# Substitutions in a nanobody against an Impact N-terminal domain-containing protein

Target, an Impact N-terminal domain-containing protein from Bacillota: MKLIKTNTIEIKKSKFLAYNYTITSQDEVKEILQNLKDEHKKARHIVYAYKLPNTAGKSDDKEPRGTAGLPLYNILELNNKENTLLVVVRYFGGTKLGAGPLTRAYKNAGISVLN

Starting nanobody, numbered sequentially along the chain: EVQLLESGGGLVQAGDSLRLSCAASGRNLIILYMGWFRQAPGKEREFVAAIRVIGDETYYADSVKGRFTISRDNAKNTVYLQMNSLKPEDTAIYYCAARVEPRRRFSLSQDGFDYWGQGTQVTVSS

In silico complex, binder last:
């Protein structure tokens, strides 16, 4: 597994920390997610999407359904990414985002680490 | 890749102060911690101080608490180490370090840091 690129975006004091990893297996996905969970214990959400040759997955991690994991998964699909895991770690900033802005925040965070 | 450039080292007398700077540059990577280690001749490199970039939480080795202060400048992507009441025992090469890779364990040992500067010499005469 290899960390390719990271970026932070901030929207209404919420911080979205984007990570792009090259992966070869679901075991690497599990390891990366555990590392991020332990590093970011105070984060509210750890959202992800991945594609491997034989399987794929995504998670909203307690964000409203379809607002977080699906935007990241769509990024992988539209850009024909394989062997790739996108993770976005969110620290809540005190101001709620609506579903539209939240979806755009996760999309923009994921796009910012694609290359 | 993150590159770290230290400055501010030098020769001073016991009781003097020095301020070290470390500027980070490179790709747009999330830096989780920035910190300082030091290595005296014939000794292992030891932790001095660190700051967690998100939240500005600070950590100090017992030997420097109350004398050294770590701080950060967001606009310049720079960390500082203010060293007051310097002692001959503080003589060492001081290394800036950065942690980028997320890890399972919270650790401020050498293994917890991914990028290192070339070091700057601090010499404290009696």
């Amino acid at each position: 597994m290899k960390l390719i690129k990271t970026n932070t975006i901030e929207i209404k004091k919420s911080k979205f920390l984007a990570y792009n990893y090259t992966i070869t297996s679901q075991d690497e996905v599990k390891e990366i997610l555990q590392n991020l969970k332990d590093e970011h214990k105070k984060a509210r959400h750890i959202v992800y999407a991945y594609k491997l040759p034989n399987t794929a997955g995504k998670s909203d991690d307690k964000e409203p359904r379809g607002t977080a994991g699906l935007p990241l998964y769509n990024i992988l699909e539209l850009n024909n990414k394989e062997n790739t895991l996108l993770v976005v770690v969110r620290y809540f900033g005190g101001t709620k985002l609506g579903a539209g802005p939240l979806t755009r925040a996760y999309k923009n965070a994921g796009i910012s680490v694609l290359n | 890749e993150v590159q770290l450039l230290e400055s501010g080292g030098g020769l001073v007398q016991a009781g003097d102060s020095l301020r070290l700077s470390c500027a980070a540059s490179g790709r747009n990577l999330i830096i989780l911690y920035m910190g300082w280690f030091r290595q005296a001749p014939g000794k292992e490199r030891e932790f001095v101080a660190a700051i967690r970039v998100i939240g500005d939480e600070t950590y100090y080795a017992d030997s420097v608490k109350g004398r050294f202060t770590i701080s950060r400048d967001n606009a310049k992507n720079t960390v500082y180490l203010q060293m007051n009441s310097l002692k001959p025992e503080d003589t060492a090469i001081y290394y800036c370090a950065a942690r980028v890779e997320p890890r399972r364990r919270f650790s401020l040992s050498q293994d917890g840091f991914d990028y290192w500067g070339q070091g700057t010499q601090v010499t404290v005469s009696s």

All structures and binding effects here are computed rather than measured.

## Variant 1

Against the target, p.Asp111Gly is predicted to perform on par with the starting baseline. Neither residue makes a lasting target contact from this CDR3 position, which probably explains the indifference. Only improvements are carried forward, so Asp111 stays.

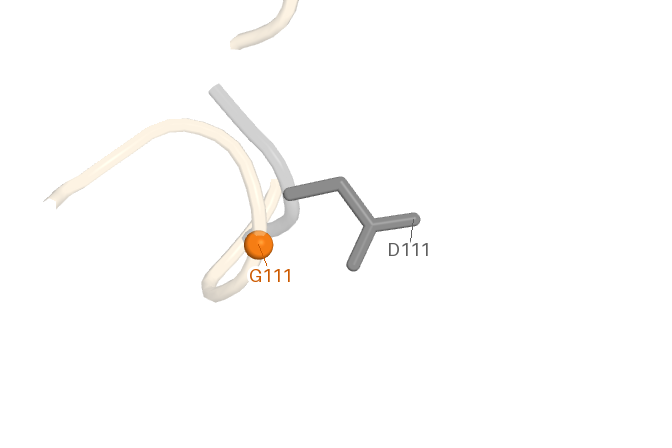
p.Asp111Gly, with no target residue near enough to draw; close-ups show old side chains gray, new ones orange and target residues blue. Here and below, any dashes link polar atoms that lie close in one sampled model; the text goes by what most predictions agree on, which may be fewer bonds.

## Variant 2

p.Ile54Val + p.Arg99Leu is worth a look because it severely impairs predicted binding. In the baseline, CDR2 Ile54 rests against target Leu17 and Tyr91, while CDR3 Arg99 forms a salt bridge with target Glu39. The variant cannot be placed reliably on the target. Shorter hydrophobic reach and the missing positive charge could both contribute.

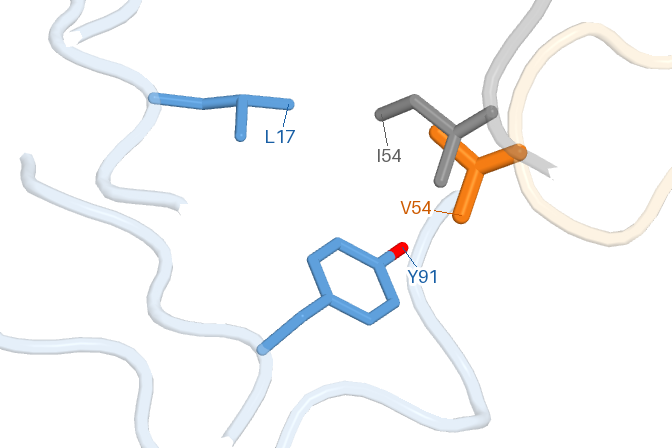
p.Ile54Val beside target Leu17 and Tyr91.

## Variant 3

Calculations indicate that p.Leu29Thr favors complex formation, and it enters the baseline. Both residues only graze target Thr6 from CDR1, while binder Arg104 loses a hydrogen bond and packing with target Asn35. These contacts do not explain the gain.

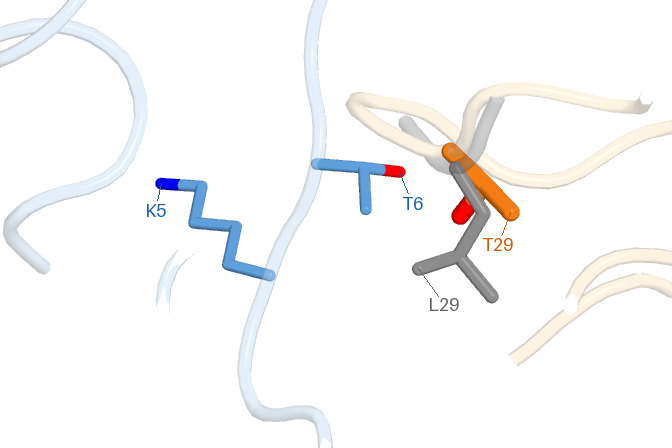
p.Leu29Thr beside target Lys5 and Thr6.

## Variant 4

Predicted affinity for p.Ile30Trp + p.Arg103Phe: a steep decline from the baseline. Binder Ile30 nestles among target Thr6, Asn7, Leu17 and Tyr19, its backbone hydrogen-bonded to that threonine. Tryptophan instead meets target Lys15, Leu17 and Tyr91 in a shifted pose, suggesting it is too bulky for the original site. Binder Phe103 also lacks the arginine's backbone hydrogen bond to target Glu39, so either substitution may be responsible.

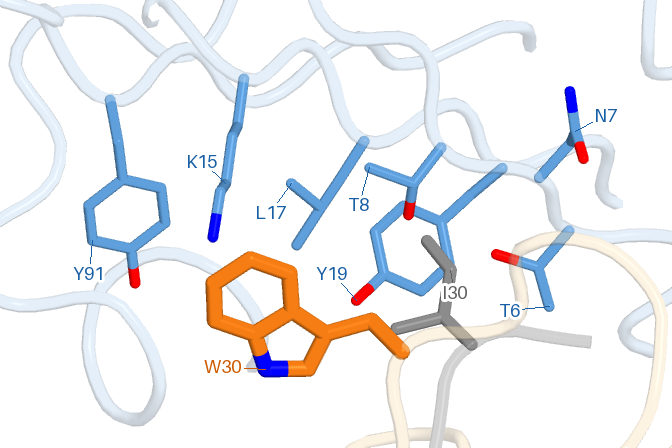
p.Ile30Trp with target Thr6, Lys15, Leu17, Tyr19 and Tyr91.

## Variant 5

With p.Val100Tyr in place, the nanobody is expected to bind more loosely. CDR3 Val100 only brushes target Leu3, whereas tyrosine lies against target Leu3 and Thr6. The added contact does not account for the loss, though the ring may be awkward for the loop to accommodate.

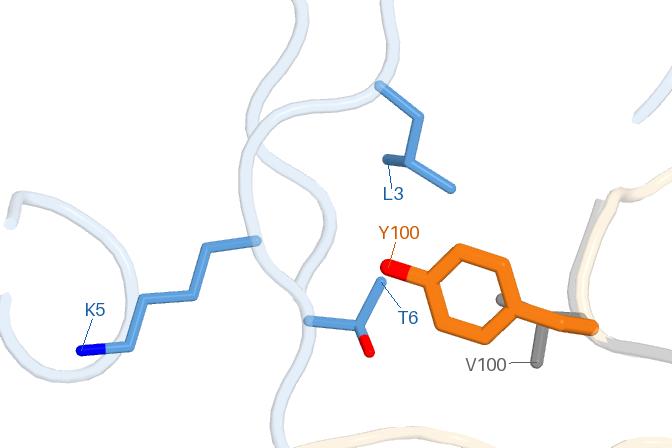
p.Val100Tyr near target Leu3, Lys5 and Thr6.

## Variant 6

Against the target, p.Ile54Pro + p.Pro102Ile is predicted to perform far worse than the baseline. Beforehand, binder Ile54 contacts target Leu17 and Tyr91, and CDR3 Pro102 fits between the target's strand residue Tyr19 and helix residues Asn35, Leu36 and Glu39. No dependable pose emerges afterward. Because proline restricts the backbone, adding one and removing another may reshape both loops.

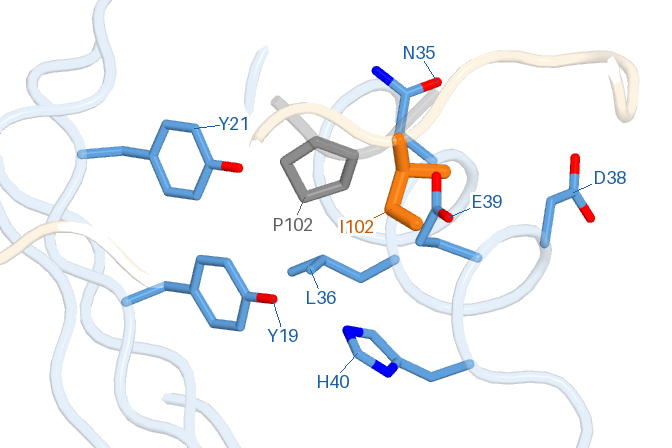
p.Pro102Ile overlaid on the baseline pose, with target Tyr19, Asn35, Leu36 and Glu39.

## Variant 7

p.Glu101Ile + p.Arg105Gly merits a look because it improves predicted binding, and both join the baseline. In CDR3, position 101 trades packing against target Leu3 for a glancing contact with target Glu39. Arg105 has no stable partner, while its glycine replacement skims target Asp38. Binder Arg104 also regains packing against target Asn35. Removing two charged side chains may help the loop settle along the helix, but their effects cannot be separated.

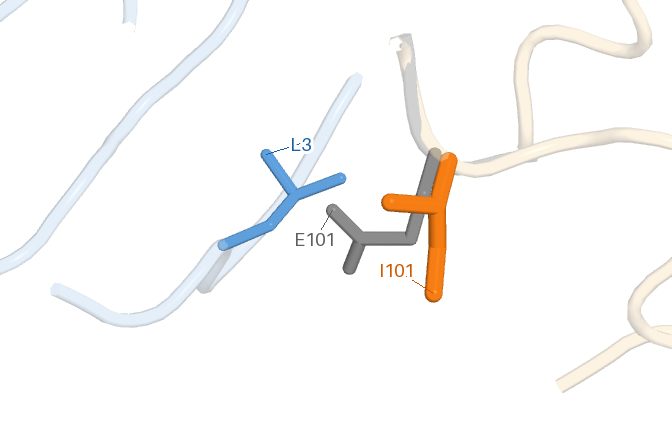
p.Glu101Ile beside target Leu3.

## Variant 8

Calculations indicate that p.Thr29Ile + p.Ile30Tyr strongly disfavors complex formation. Binder Ile29 gains a backbone hydrogen bond with target Thr6 as binder Asn28 loses one. Tyrosine keeps position 30's backbone bond and touches target Thr8 and Leu17, but gives up packing with target Thr6, Asn7 and Tyr19. A ring may fit this strand surface poorly, although the neighboring substitution could share the blame.

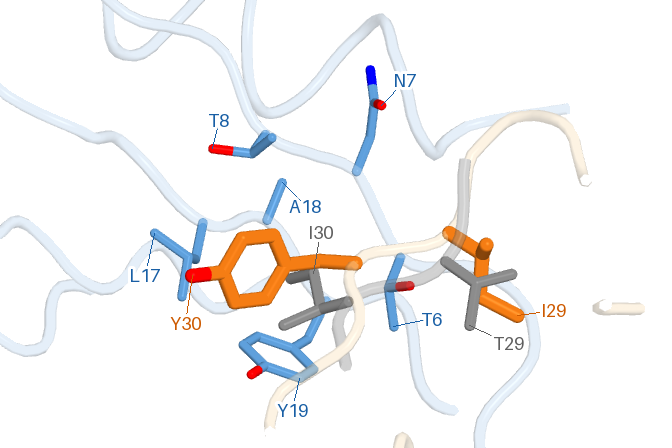
p.Thr29Ile + p.Ile30Tyr with target Thr6, Thr8, Leu17 and Tyr19.

## Variant 9

Predicted affinity for p.Asn28Ser: no real departure from the baseline, which keeps Asn28. This CDR1 asparagine leans on target Asn7 and bonds through its backbone to target Thr6. Serine instead hydrogen-bonds to target Asn7, apparently an even exchange.

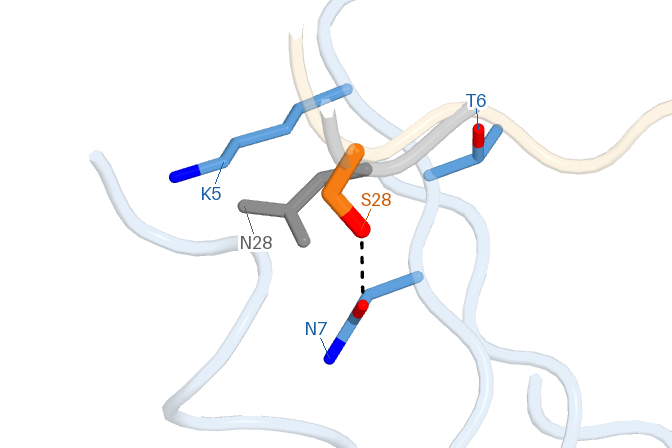
p.Asn28Ser beside target Lys5, Thr6 and Asn7.

## Variant 10

With p.Ile30Leu + p.Pro102Ala in place, the nanobody is expected to bind much more loosely. Leucine retains the backbone bond and contact with target Leu17 and Tyr19, but loses packing with target Thr6 and Asn7. Alanine still meets the helix but no longer reaches target Tyr19. Both are nonpolar, so shape or loop rigidity probably matters beyond hydrophobicity.

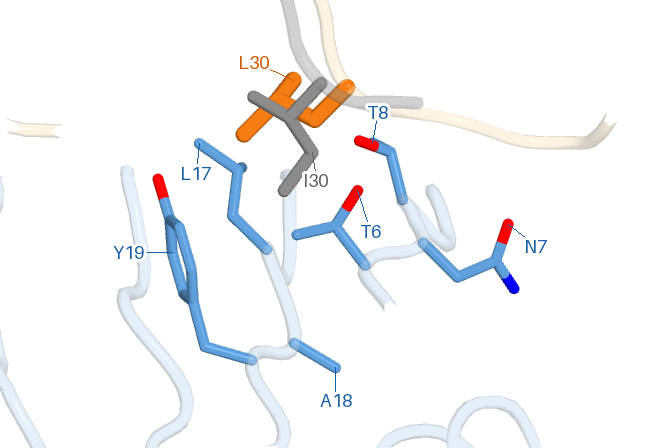
p.Ile30Leu with target Thr6, Asn7, Leu17 and Tyr19.

## Variant 11

Against the target, p.Asn28Asp + p.Pro102Gly is predicted to fare far worse than the baseline. The pose is too uncertain to assign new contacts. Aspartate brings a charge to a position beside neutral target Thr6 and Asn7, while glycine removes the ring lodged between target Tyr19 and the helix. Either could destabilize the complex.

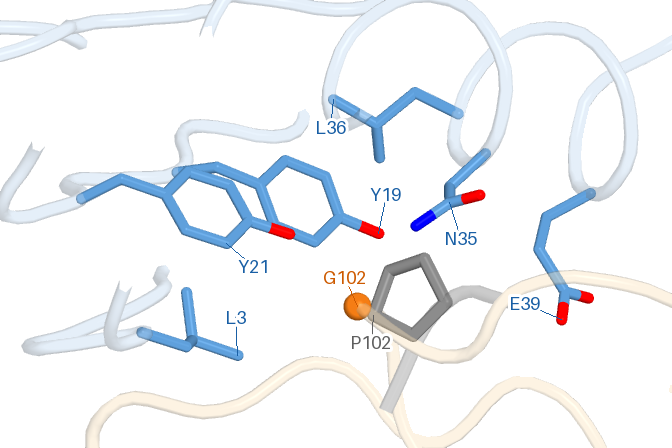
p.Pro102Gly overlaid on the baseline pose, with target Tyr19, Asn35, Leu36 and Glu39.

## Variant 12

p.Arg99Tyr + p.Arg104Ser deserves a look because it impairs predicted binding. Position 99's salt bridge to target Glu39 becomes a hydrogen bond. Serine keeps position 104's backbone bond to target Asn35 and adds a hydrogen bond to target Asp38, but loses arginine's packing along target Gln34, Asn35 and Asp38. Binder Arg103 also loses its bond to target Glu39. This acidic helix may prefer long, positive side chains at one or both substituted positions.

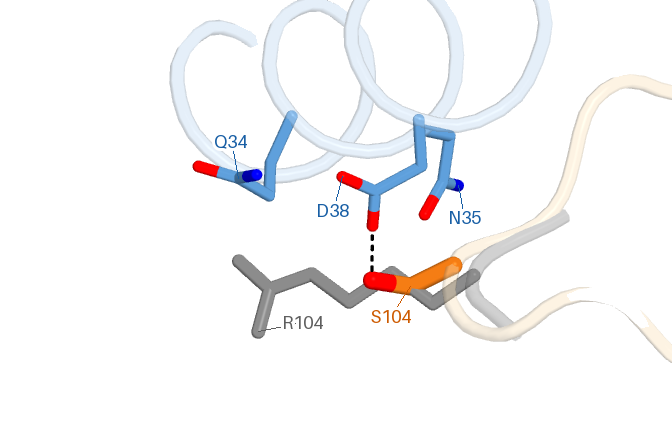
p.Arg104Ser beside target Gln34, Asn35 and Asp38.

## Variant 13

Calculations indicate that p.Asn28Ser + p.Gly55Asp favors complex formation, and both are carried forward. Serine again swaps asparagine's contacts for a hydrogen bond to target Asn7. CDR2 position 55, previously unengaged, now forms a salt bridge with Lys42 in a target loop. Since serine alone is neutral, aspartate probably supplies the gain. It comes even though binder Arg52 now lies near that like-charged lysine and loses its bond to the backbone of target Glu39, against which binder Pro102 no longer packs.

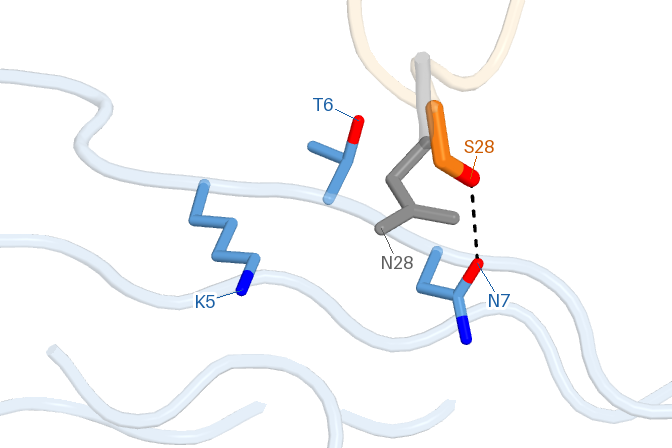
p.Asn28Ser with target Lys5, Thr6 and Asn7.

## Variant 14

Predicted affinity for p.Ile30Tyr + p.Pro102His: a large drop from the baseline. The nanobody repositions, leaving tyrosine against target Leu3 and Thr6 without isoleucine's backbone bond. Histidine hydrogen-bonds to target Tyr21 and Glu39, but neither new residue packs against target Tyr19. The added polar contacts seem a poor replacement for the compact nonpolar fit.

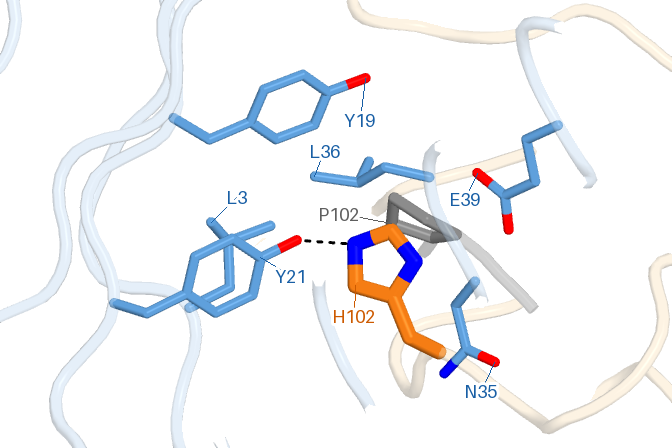
p.Pro102His with target Tyr19, Tyr21, Asn35, Leu36 and Glu39.

## Variant 15

With p.Ser28Tyr + p.Leu32Tyr in place, the nanobody is expected to bind far more weakly. Position 28 leaves target Asn7 for target Leu3 and Lys5. CDR1 Tyr32 keeps leucine's contact with target Glu39 and adds hydrogen bonds to target Tyr19 and His40. Binder Arg27 and Thr29 gain bonds too, but the salt bridge to target Lys42 disappears. That loss may contribute, though the contacts do not readily explain so large a decline.

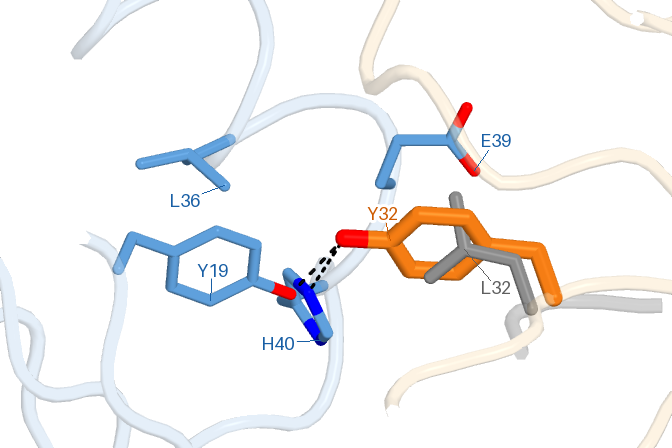
p.Leu32Tyr with target Tyr19, Leu36, Glu39 and His40.

## Variant 16

Against the target, p.Arg103Gly is predicted to do far worse than the baseline. The backbone hydrogen bond to target Glu39 gives way to faint contacts. Binder Pro102 regains target Glu39 but loses target Asn35, and binder Arg104 stops packing against target Gln34 and Asn35. Glycine's flexibility probably unsettles CDR3, which suggests that a side chain can matter even when the contact comes from the backbone.

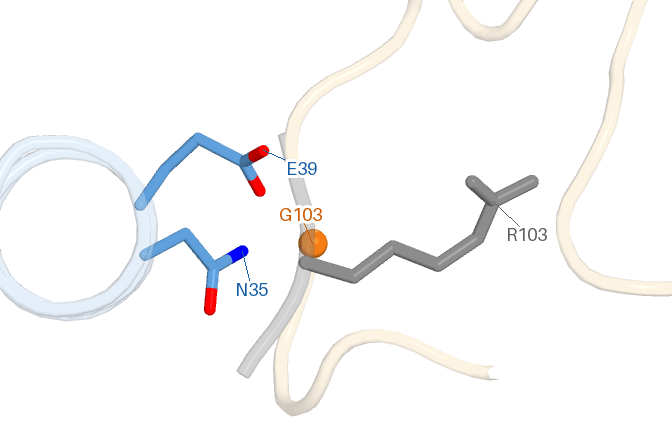
p.Arg103Gly beside target Asn35 and Glu39.

## Variant 17

p.Ile30Val is worth a look because it leaves predicted binding essentially unchanged. Valine preserves the backbone bond and packing with target Thr6, Asn7, Leu17 and Tyr19, plausibly because it shares isoleucine's β-branched shape. The baseline keeps Ile30.

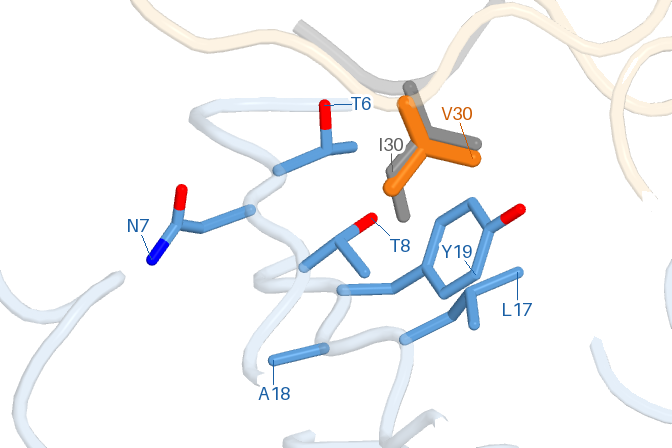
p.Ile30Val with target Thr6, Asn7, Leu17 and Tyr19.

## The resulting design

The best design carries p.Asn28Ser + p.Leu29Thr + p.Gly55Asp + p.Glu101Ile + p.Arg105Gly. It has a confidently modelled interface and is predicted to bind far better than the starting nanobody.

Final sequence: EVQLLESGGGLVQAGDSLRLSCAASGRSTIILYMGWFRQAPGKEREFVAAIRVIDDETYYADSVKGRFTISRDNAKNTVYLQMNSLKPEDTAIYYCAARVIPRRGFSLSQDGFDYWGQGTQVTVSS

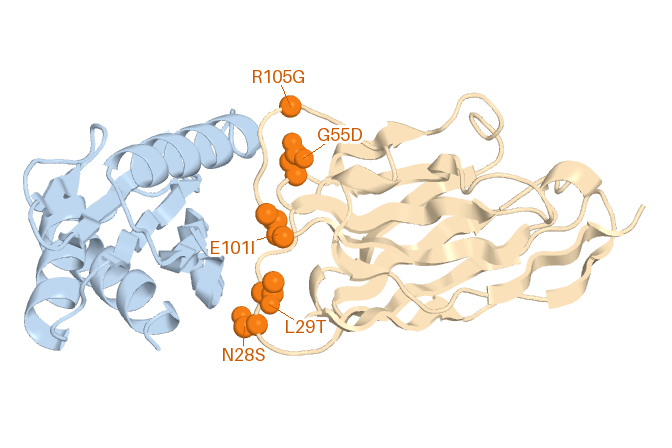
The final complex, with the target pale blue, the binder pale orange and substituted side chains as orange spheres.

## What the predictions favor

On the target's strands, the predictions favor a compact, β-branched hydrophobic residue at binder position 30, either isoleucine or valine. Binder Pro102 shares target Tyr19 with it and links that surface to the helix. Every variant with an aromatic residue at 30, or without Pro102 or the nonpolar Ile54, fares far worse, though each carries two substitutions.

Along the helix, the favored CDR3 keeps Arg99 paired with target Glu39, Arg103 bonded to the same residue through its backbone, and Arg104 lying along target Gln34 and Asn35. Only Arg103 is tested alone. An acidic residue at binder position 55 appears to suit target Lys42. At the edges, the predictions favor threonine at 29 and the Ile101 and Gly105 pair, and accept asparagine or serine at 28.

They argue against glycine at 103, tyrosine at 100, and paired tyrosines at 28 and 32. On this surface, preserving close fit and complementary charge looks more useful than adding contacts with larger rings.